# An antibody Fv against an anti-sigma factor antagonist

A tryptophan near the N-terminus is the landmark of this site on an Actinomycetes anti-sigma factor antagonist. Its strand runs on through a glycine to a glutamate, with a neighbouring strand and a charged helix alongside.

Target sequence: MGLWVGSEVFNGWRVVAVVGELDFDTVPMLATRLEEDVTGGWAVLDLGGVTFMTSAGLALLLEWHRRLAEKGGALRIAAPQAQVLRLFALADVVHVLDVRGTTQEACG

Starting Fv: VH: QVQLVQSGAEVKKPGASVKVSCKASGYDFIVSSIHWVRQAPGQGLEWMGRIQIFKGDTKYAPRLQDRVTMTRDTSTSTVYMELSSLRSEDTAVYYCARPDWYTSPGEPPEDYWGQGTTVTVSS VL: DVVMTQSPLSLPVTLGQPASISCKSSQSLVDSSGITELNWFQQRPGQSPRRLIYKLSKRDSGVPDRFSGSGSGTDFTLKISRVEAEDVGVYYCMQSLQFPYTFGQGTRLEIK

This is the structural model for those sequences.
Amino acid sequence: MGLWVGSEVFNGWRVVAVVGELDFDTVPMLATRLEEDVTGGWAVLDLGGVTFMTSAGLALLLEWHRRLAEKGGALRIAAPQAQVLRLFALADVVHVLDVRGTTQEACG
Amino acid sequence: QVQLVQSGAEVKKPGASVKVSCKASGYDFIVSSIHWVRQAPGQGLEWMGRIQIFKGDTKYAPRLQDRVTMTRDTSTSTVYMELSSLRSEDTAVYYCARPDWYTSPGEPPEDYWGQGTTVTVSS
Amino acid sequence: DVVMTQSPLSLPVTLGQPASISCKSSQSLVDSSGITELNWFQQRPGQSPRRLIYKLSKRDSGVPDRFSGSGSGTDFTLKISRVEAEDVGVYYCMQSLQFPYTFGQGTRLEIK
């Protein structure tokens, strides 16, 4: 089980792209990249490559949502696959997380 | 262990096309982006574009947009850059490069560059 | 396009002495998350470029600590605290805030 995290700027927006499975064993990789690349303001987390997510992954997303909101910014979630959206629905967080269908929409 | 190996030098006539390959090894190719940068003789660096491997999405420098195409073949871990309607001004060394990608928590990033491919456009 | 302007374009330096290269951007390089997207590259004679500094001041793996980056807003500086013979080459700043990514003209560092 692996996770790969990339980061680049698209139209002035910090985009952190994630590919693989987000679980207890892989969450530290994403957490480290977020600490290094997102210091405040607005950021996009592109989940288009995330094939599986557990509650550990969701907890990290909610922590960063809160952290950026407290600093006057926001975290946007781009392109989650259906299984990840179902996790958001089951956890009743669809209205908490700012979800966009594509990365381009998230960076607008 | 990360390597980007490019195809060999090319000599072309004006109006032709060139397709340069960049074969990646030593990391998970699908989760990367590959950038292309060129350098005319005695000149500085010019960014040409990049391709995100997972989705195949491309972004090109506007000056080259109508003439450049970047593609990838995930089965061979290879990226291709094709430049059409060649002019003498396209004579340059063409580099592929991988932007920093982290494989372990806490490790510093590195960039990786191909060795360069000389393309000469002459009549 | 963001214009990146370097000075000086030619920099002769005595071995063991400090060197300083300036880079100015036509607009702020701070992204939506507060990160400054300014990079420095070194190209030794006959070699591919190599990144030295990313995100304004962070050194890439394996880059000696005699290299440091600093700046704010639109004004940036690369410093070499003590120039060594292996530092000969051309140095480029580059912005990665927006496409197309753009480089400065380059500063040729030579030992006099």

The structures are computed, and each edit's effect is inferred from how a predicted interface is rated, with nothing measured. Binder residues carry HC or LC for the heavy or light chain, and unprefixed residues belong to the target. Numbering is sequential along each chain.

Initially, the HC covers Trp4 and Val19 and forms salt bridges with Glu8 and Asp46, while LC CDR1 lies against Arg14 and the stretch from Asp37 to Trp42. Each mutant is compared with the working design, the best one so far.

## 1. HC p.Tyr102Phe

With HC p.Tyr102Phe, the Fv is predicted to bind more tightly. The CDR3 tyrosine rests against Arg33, whereas the phenylalanine settles over Gly6, Ala17 and Val19. Losing the hydroxyl probably suits the ring to nonpolar surroundings. This mutant becomes the working design.

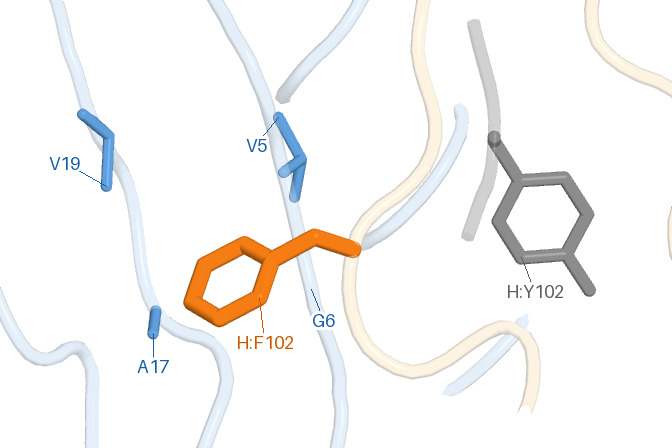
HC p.Tyr102Phe, with the old side chain gray, the new one orange, and target residues Val5, Gly6, Ala17 and Val19 blue. These views use one predicted model apiece and draw its polar contacts as dashes; the discussion ignores those that don't recur across predictions.

## 2. HC p.Arg50Lys + HC p.Trp101Val

The pair HC p.Arg50Lys + HC p.Trp101Val is predicted to bind more weakly and is dropped. In the working design, HC Arg50 forms a salt bridge with Glu8, and HC Trp101 covers Gly6, Ser7, Glu8 and Ala17. The mutant cannot be placed reliably. Shorter reach at either position could be responsible.

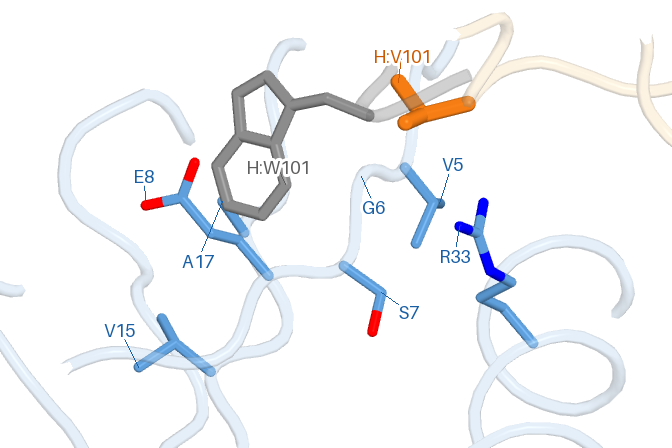
HC p.Trp101Val, overlaid on the earlier pose near Gly6, Ser7, Glu8 and Ala17.

## 3. HC p.Arg50Tyr + LC p.Ser33Trp

Far weaker binding is predicted for HC p.Arg50Tyr + LC p.Ser33Trp. Tyrosine lacks the charge that pairs with Glu8. LC Ser33 hydrogen-bonds to the backbone around Thr39 and Gly40, where tryptophan may be too bulky. No dependable pose supports either explanation, and neither edit is kept.

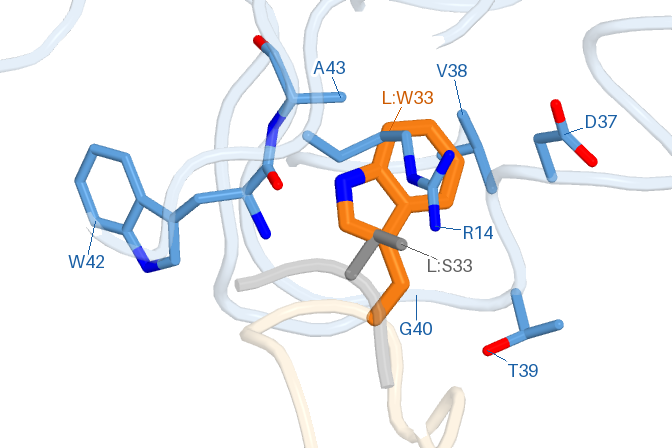
LC p.Ser33Trp, overlaid on the earlier pose near Arg14, Asp37, Thr39 and Trp42.

## 4. HC p.Arg50Tyr + LC p.Ser32Asp

Combining HC p.Arg50Tyr + LC p.Ser32Asp gives a mutant predicted to bind much more weakly, so it is set aside. LC Ser32 hydrogen-bonds to the backbone of Gly12, Arg14 and Trp42. Aspartate may sit poorly among those carbonyls, but Glu8 also loses its charged partner, and the new pose is uncertain.

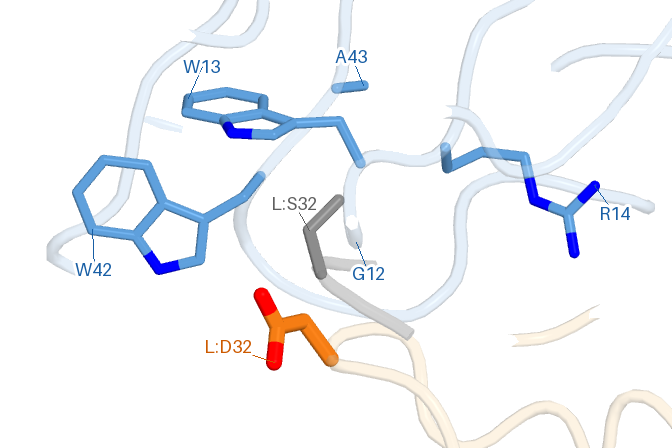
LC p.Ser32Asp beside Gly12, Trp13, Arg14 and Trp42.

## 5. HC p.Asp28Pro + HC p.Asp100Gly

The mutant HC p.Asp28Pro + HC p.Asp100Gly is predicted to bind far more tightly. In CDR1, proline keeps the aspartate's contact with Trp4. In CDR3, HC Asp100 only grazes Arg33, and glycine makes no lasting contact. Next door, HC Trp101 trades Ser7 for Trp4 and Val5, while HC Phe102 leaves Gly6 and Ala17.

Removing charges near a hydrophobic patch, or letting CDR3 resettle, may explain the gain. The edits' contributions cannot be separated, and both carry forward.

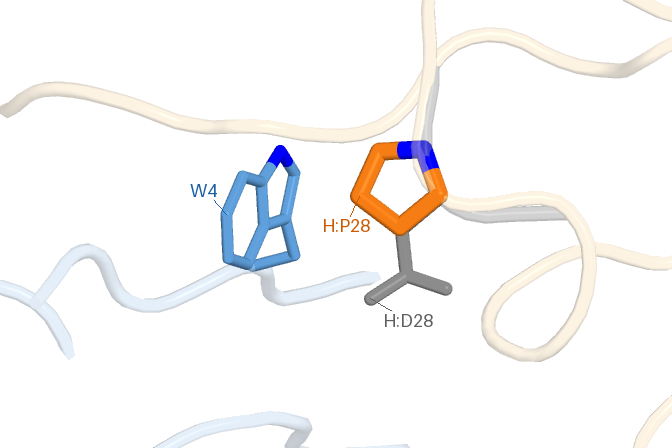
HC p.Asp28Pro against Trp4.

## 6. LC p.Asp31Gly

On its own, LC p.Asp31Gly makes predicted binding much weaker. The CDR1 aspartate forms a salt bridge with Arg14, and without it the Fv has no reliable placement. Lost charge pairing is the likely cause, perhaps compounded by a looser loop. The aspartate stays.

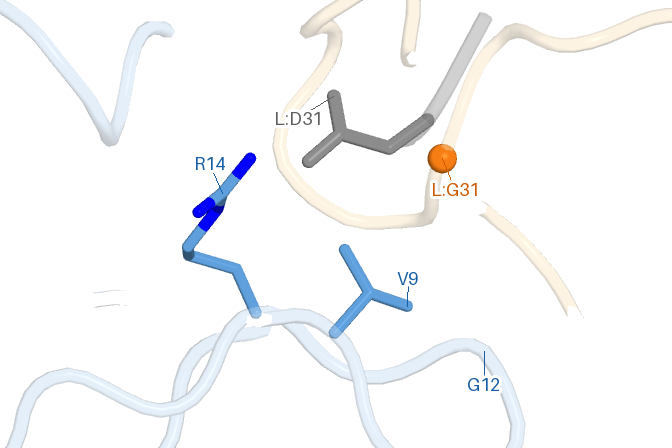
LC p.Asp31Gly near Val9, Gly12 and Arg14.

## 7. LC p.Ile35Leu + LC p.Leu97Tyr

An Fv carrying LC p.Ile35Leu + LC p.Leu97Tyr is predicted to bind more weakly and is not retained. LC Leu35 keeps the Asp37 contact and adds Thr39, while LC position 97 moves from Val9 to Gly12. Across the interface, HC Trp101 loses Trp4 and Val5, suggesting that the new LC contacts come at the HC's expense.

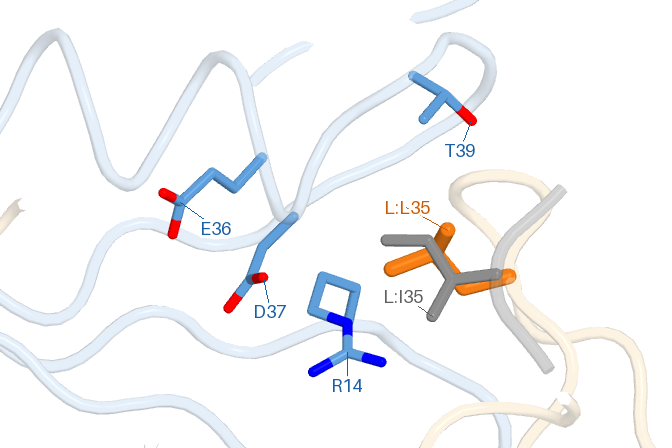
LC p.Ile35Leu among Arg14, Glu36, Asp37 and Thr39.

## 8. HC p.Phe54Val + HC p.Phe102Leu

For HC p.Phe54Val + HC p.Phe102Leu, the prediction is far weaker binding. HC Phe54 lies on Gly48, which valine scarcely reaches. HC Phe102 by now contacts Met29 and Arg33 and shares a backbone hydrogen bond with Val5, whereas leucine retains only Arg33. The Asp46 salt bridge also disappears. The smaller side chains seem to underfill these surfaces, and both edits are discarded.

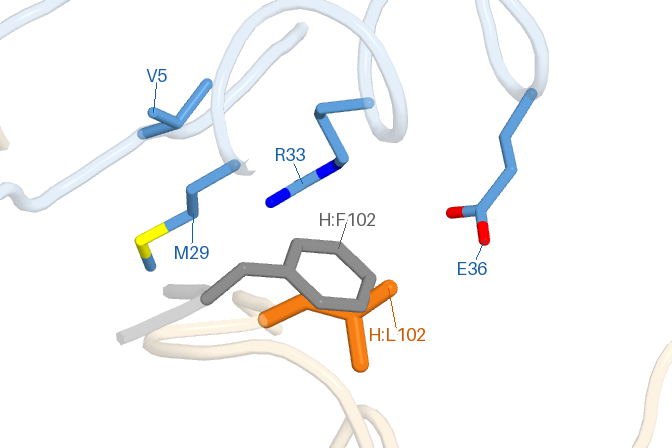
HC p.Phe102Leu with Val5, Met29, Arg33 and Glu36.

## 9. HC p.Val31Leu + HC p.Phe102Trp

The combination HC p.Val31Leu + HC p.Phe102Trp is predicted to bind much more weakly. HC Leu31 keeps Val19 and adds Trp4, but HC Trp102 loses Met29 and the Val5 hydrogen bond, and merely brushes Arg33. HC Trp101 also slips off Val5 and Gly6, so the larger ring may displace CDR3. The working design stands.

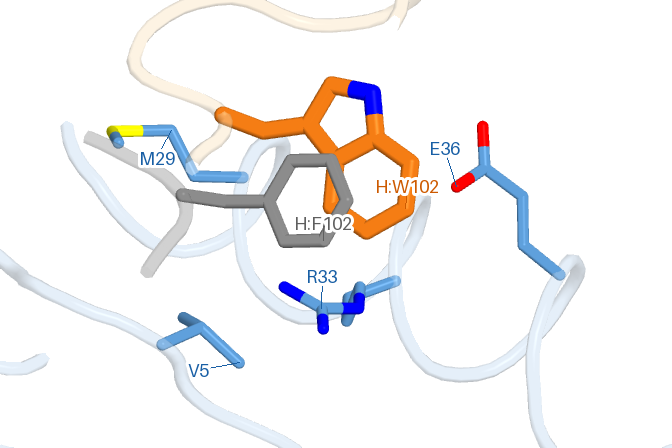
HC p.Phe102Trp with Val5, Met29, Arg33 and Glu36.

## 10. HC p.Trp101Ile + LC p.Tyr101Arg

Predicted binding is far weaker with HC p.Trp101Ile + LC p.Tyr101Arg. HC Trp101 spans Trp4, Val5, Gly6, Ala17 and Val19, while isoleucine only skims Trp4 through Gly6. A broad ring plausibly fills the space that glycine leaves open. LC Arg101 turns a marginal Glu8 contact into a salt bridge, but this does not rescue the pair, which is dropped.

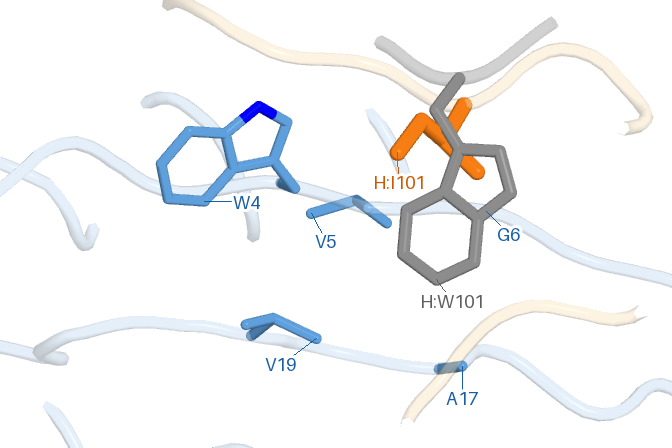
HC p.Trp101Ile over Trp4, Val5, Gly6, Ala17 and Val19.

## 11. HC p.Pro99Met

With HC p.Pro99Met, the Fv is predicted to bind about as tightly as before. Neither residue at this CDR3 position makes a consistent target contact, which fits the neutral result. Proline remains.

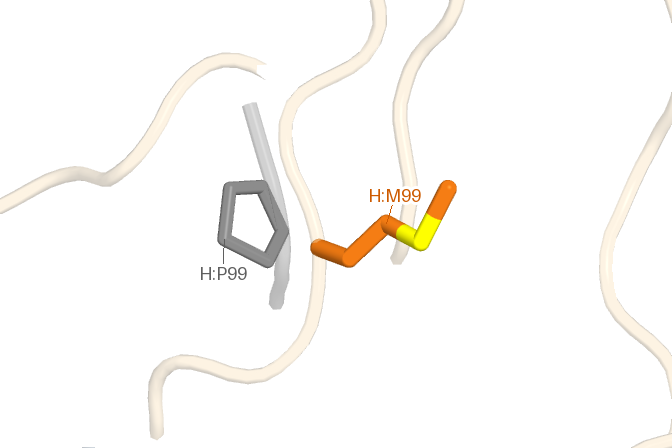
HC p.Pro99Met, with no target residue close enough to draw.

## 12. HC p.Arg50His + HC p.Ser104Met

The mutant HC p.Arg50His + HC p.Ser104Met is predicted to bind far more weakly and is left behind. Histidine, shorter and mostly neutral, is unlikely to sustain the Glu8 salt bridge. Methionine adds bulk where HC Ser104 lightly meets Met29. Either could matter, and the pose is too uncertain to say more.

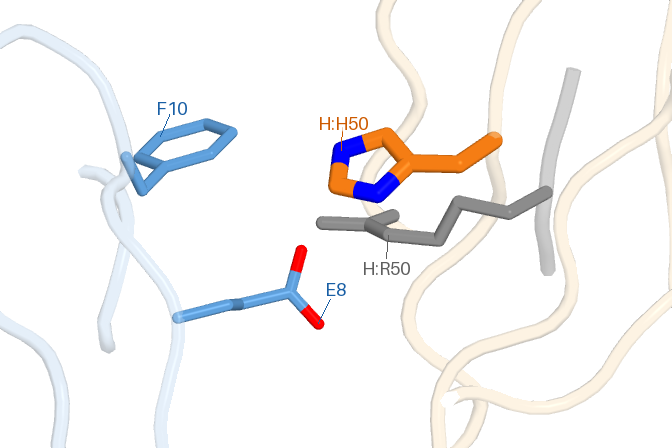
HC p.Arg50His near Glu8 and Phe10.

## 13. HC p.Lys55Asn + HC p.Thr103Tyr

Tighter binding is predicted for HC p.Lys55Asn + HC p.Thr103Tyr. Asparagine gives up the lysine's salt bridge with Asp46 and its hydrogen bond to the target's Thr103. In CDR3, tyrosine keeps the threonine's Trp4 contact and extends to Gly2. The added aromatic packing may outweigh the polar losses, though neither edit is tested alone. Both join the working design.

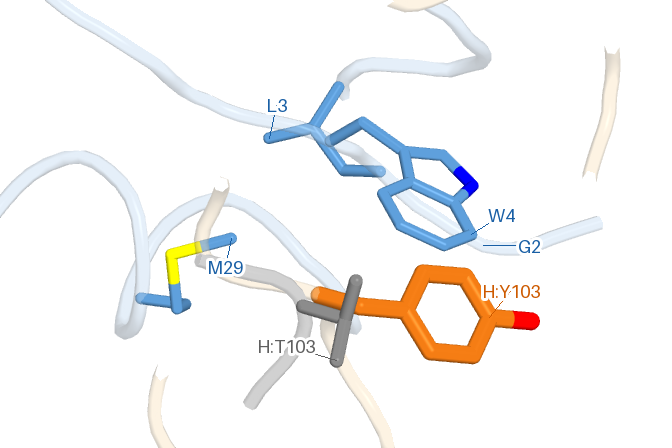
HC p.Thr103Tyr beside Gly2, Leu3, Trp4 and Met29.

## 14. LC p.Ser32Arg + LC p.Ile35Thr

The pair LC p.Ser32Arg + LC p.Ile35Thr is predicted to bind much more weakly. Arginine contacts Gly12, Trp13 and Trp42 but loses the serine's Gly41 contact and its hydrogen bond to the Trp42 backbone. Threonine hardly touches Asp37, where isoleucine sits closely. A poorer CDR1 fit is plausible despite the new contacts, and neither edit is adopted.

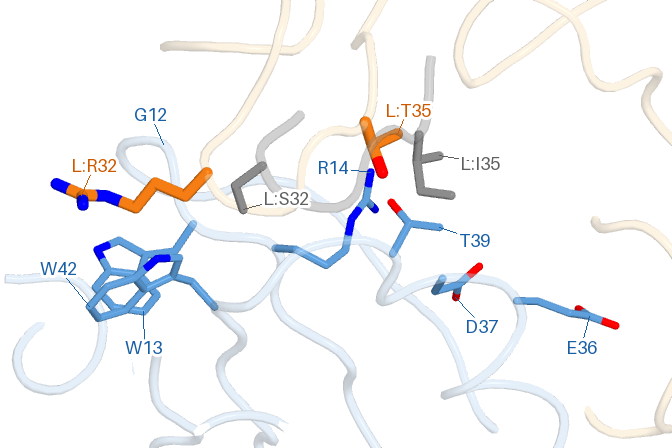
LC p.Ser32Arg + LC p.Ile35Thr among Gly12, Trp13, Arg14, Asp37 and Trp42.

## 15. HC p.Phe54Leu

The single edit HC p.Phe54Leu yields an Fv predicted to bind more tightly, and it is kept. Leucine holds on to Gly48 and releases Asp46, while HC Pro28 gains Met1. A medium-sized hydrophobic side chain may suffice here, although the contacts do not clearly explain the gain.

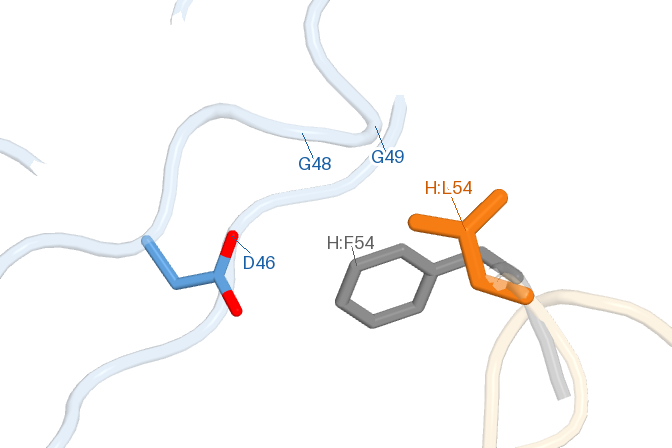
HC p.Phe54Leu near Asp46, Gly48 and Gly49.

## What the target wants from a binder

Mutant 15 is the best design overall, with a confidently modelled interface, and is predicted to bind far more tightly than the start. It carries p.Asp28Pro + p.Phe54Leu + p.Lys55Asn + p.Asp100Gly + p.Tyr102Phe + p.Thr103Tyr, all in the HC.

Final Fv: VH: QVQLVQSGAEVKKPGASVKVSCKASGYPFIVSSIHWVRQAPGQGLEWMGRIQILNGDTKYAPRLQDRVTMTRDTSTSTVYMELSSLRSEDTAVYYCARPGWFYSPGEPPEDYWGQGTTVTVSS VL: DVVMTQSPLSLPVTLGQPASISCKSSQSLVDSSGITELNWFQQRPGQSPRRLIYKLSKRDSGVPDRFSGSGSGTDFTLKISRVEAEDVGVYYCMQSLQFPYTFGQGTRLEIK

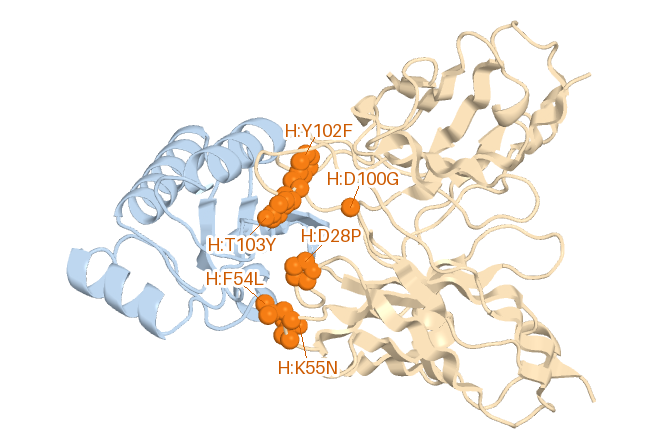
The final complex, with the target pale blue, the binder pale orange, and side chains that differ from the start as orange spheres.

The predictions favor aromatic cover for the target's N-terminal strand. HC Trp101 lies across Trp4 through Gly6, Ala17 and Val19. HC Phe102 pairs with the Val5 backbone and leans on Arg33, and HC Tyr103 reaches Gly2 and Trp4. HC Pro28 and HC Val31 complete the nonpolar surroundings of Trp4. Single edits support phenylalanine over tyrosine at HC 102, and leucine over phenylalanine at HC 54.

They also favor complementary charges at Arg14, met by LC Asp31 and LC Glu37, and probably at Glu8, met by HC Arg50. Every replacement of that arginine fares worse, though always alongside another edit. The Asp46 salt bridge appears dispensable. Along the backbone from Thr39 to Trp42, the favored partners are the small, hydrogen-bonding LC Ser32 and LC Ser33, with LC Ile35 nearby against Asp37.

The predictions argue against removing the acid at LC 31. On the less direct evidence of paired edits, they also discourage shrinking HC Trp101, putting leucine or tryptophan at HC 102, and adding bulk or charge at LC 32 or bulk at LC 33.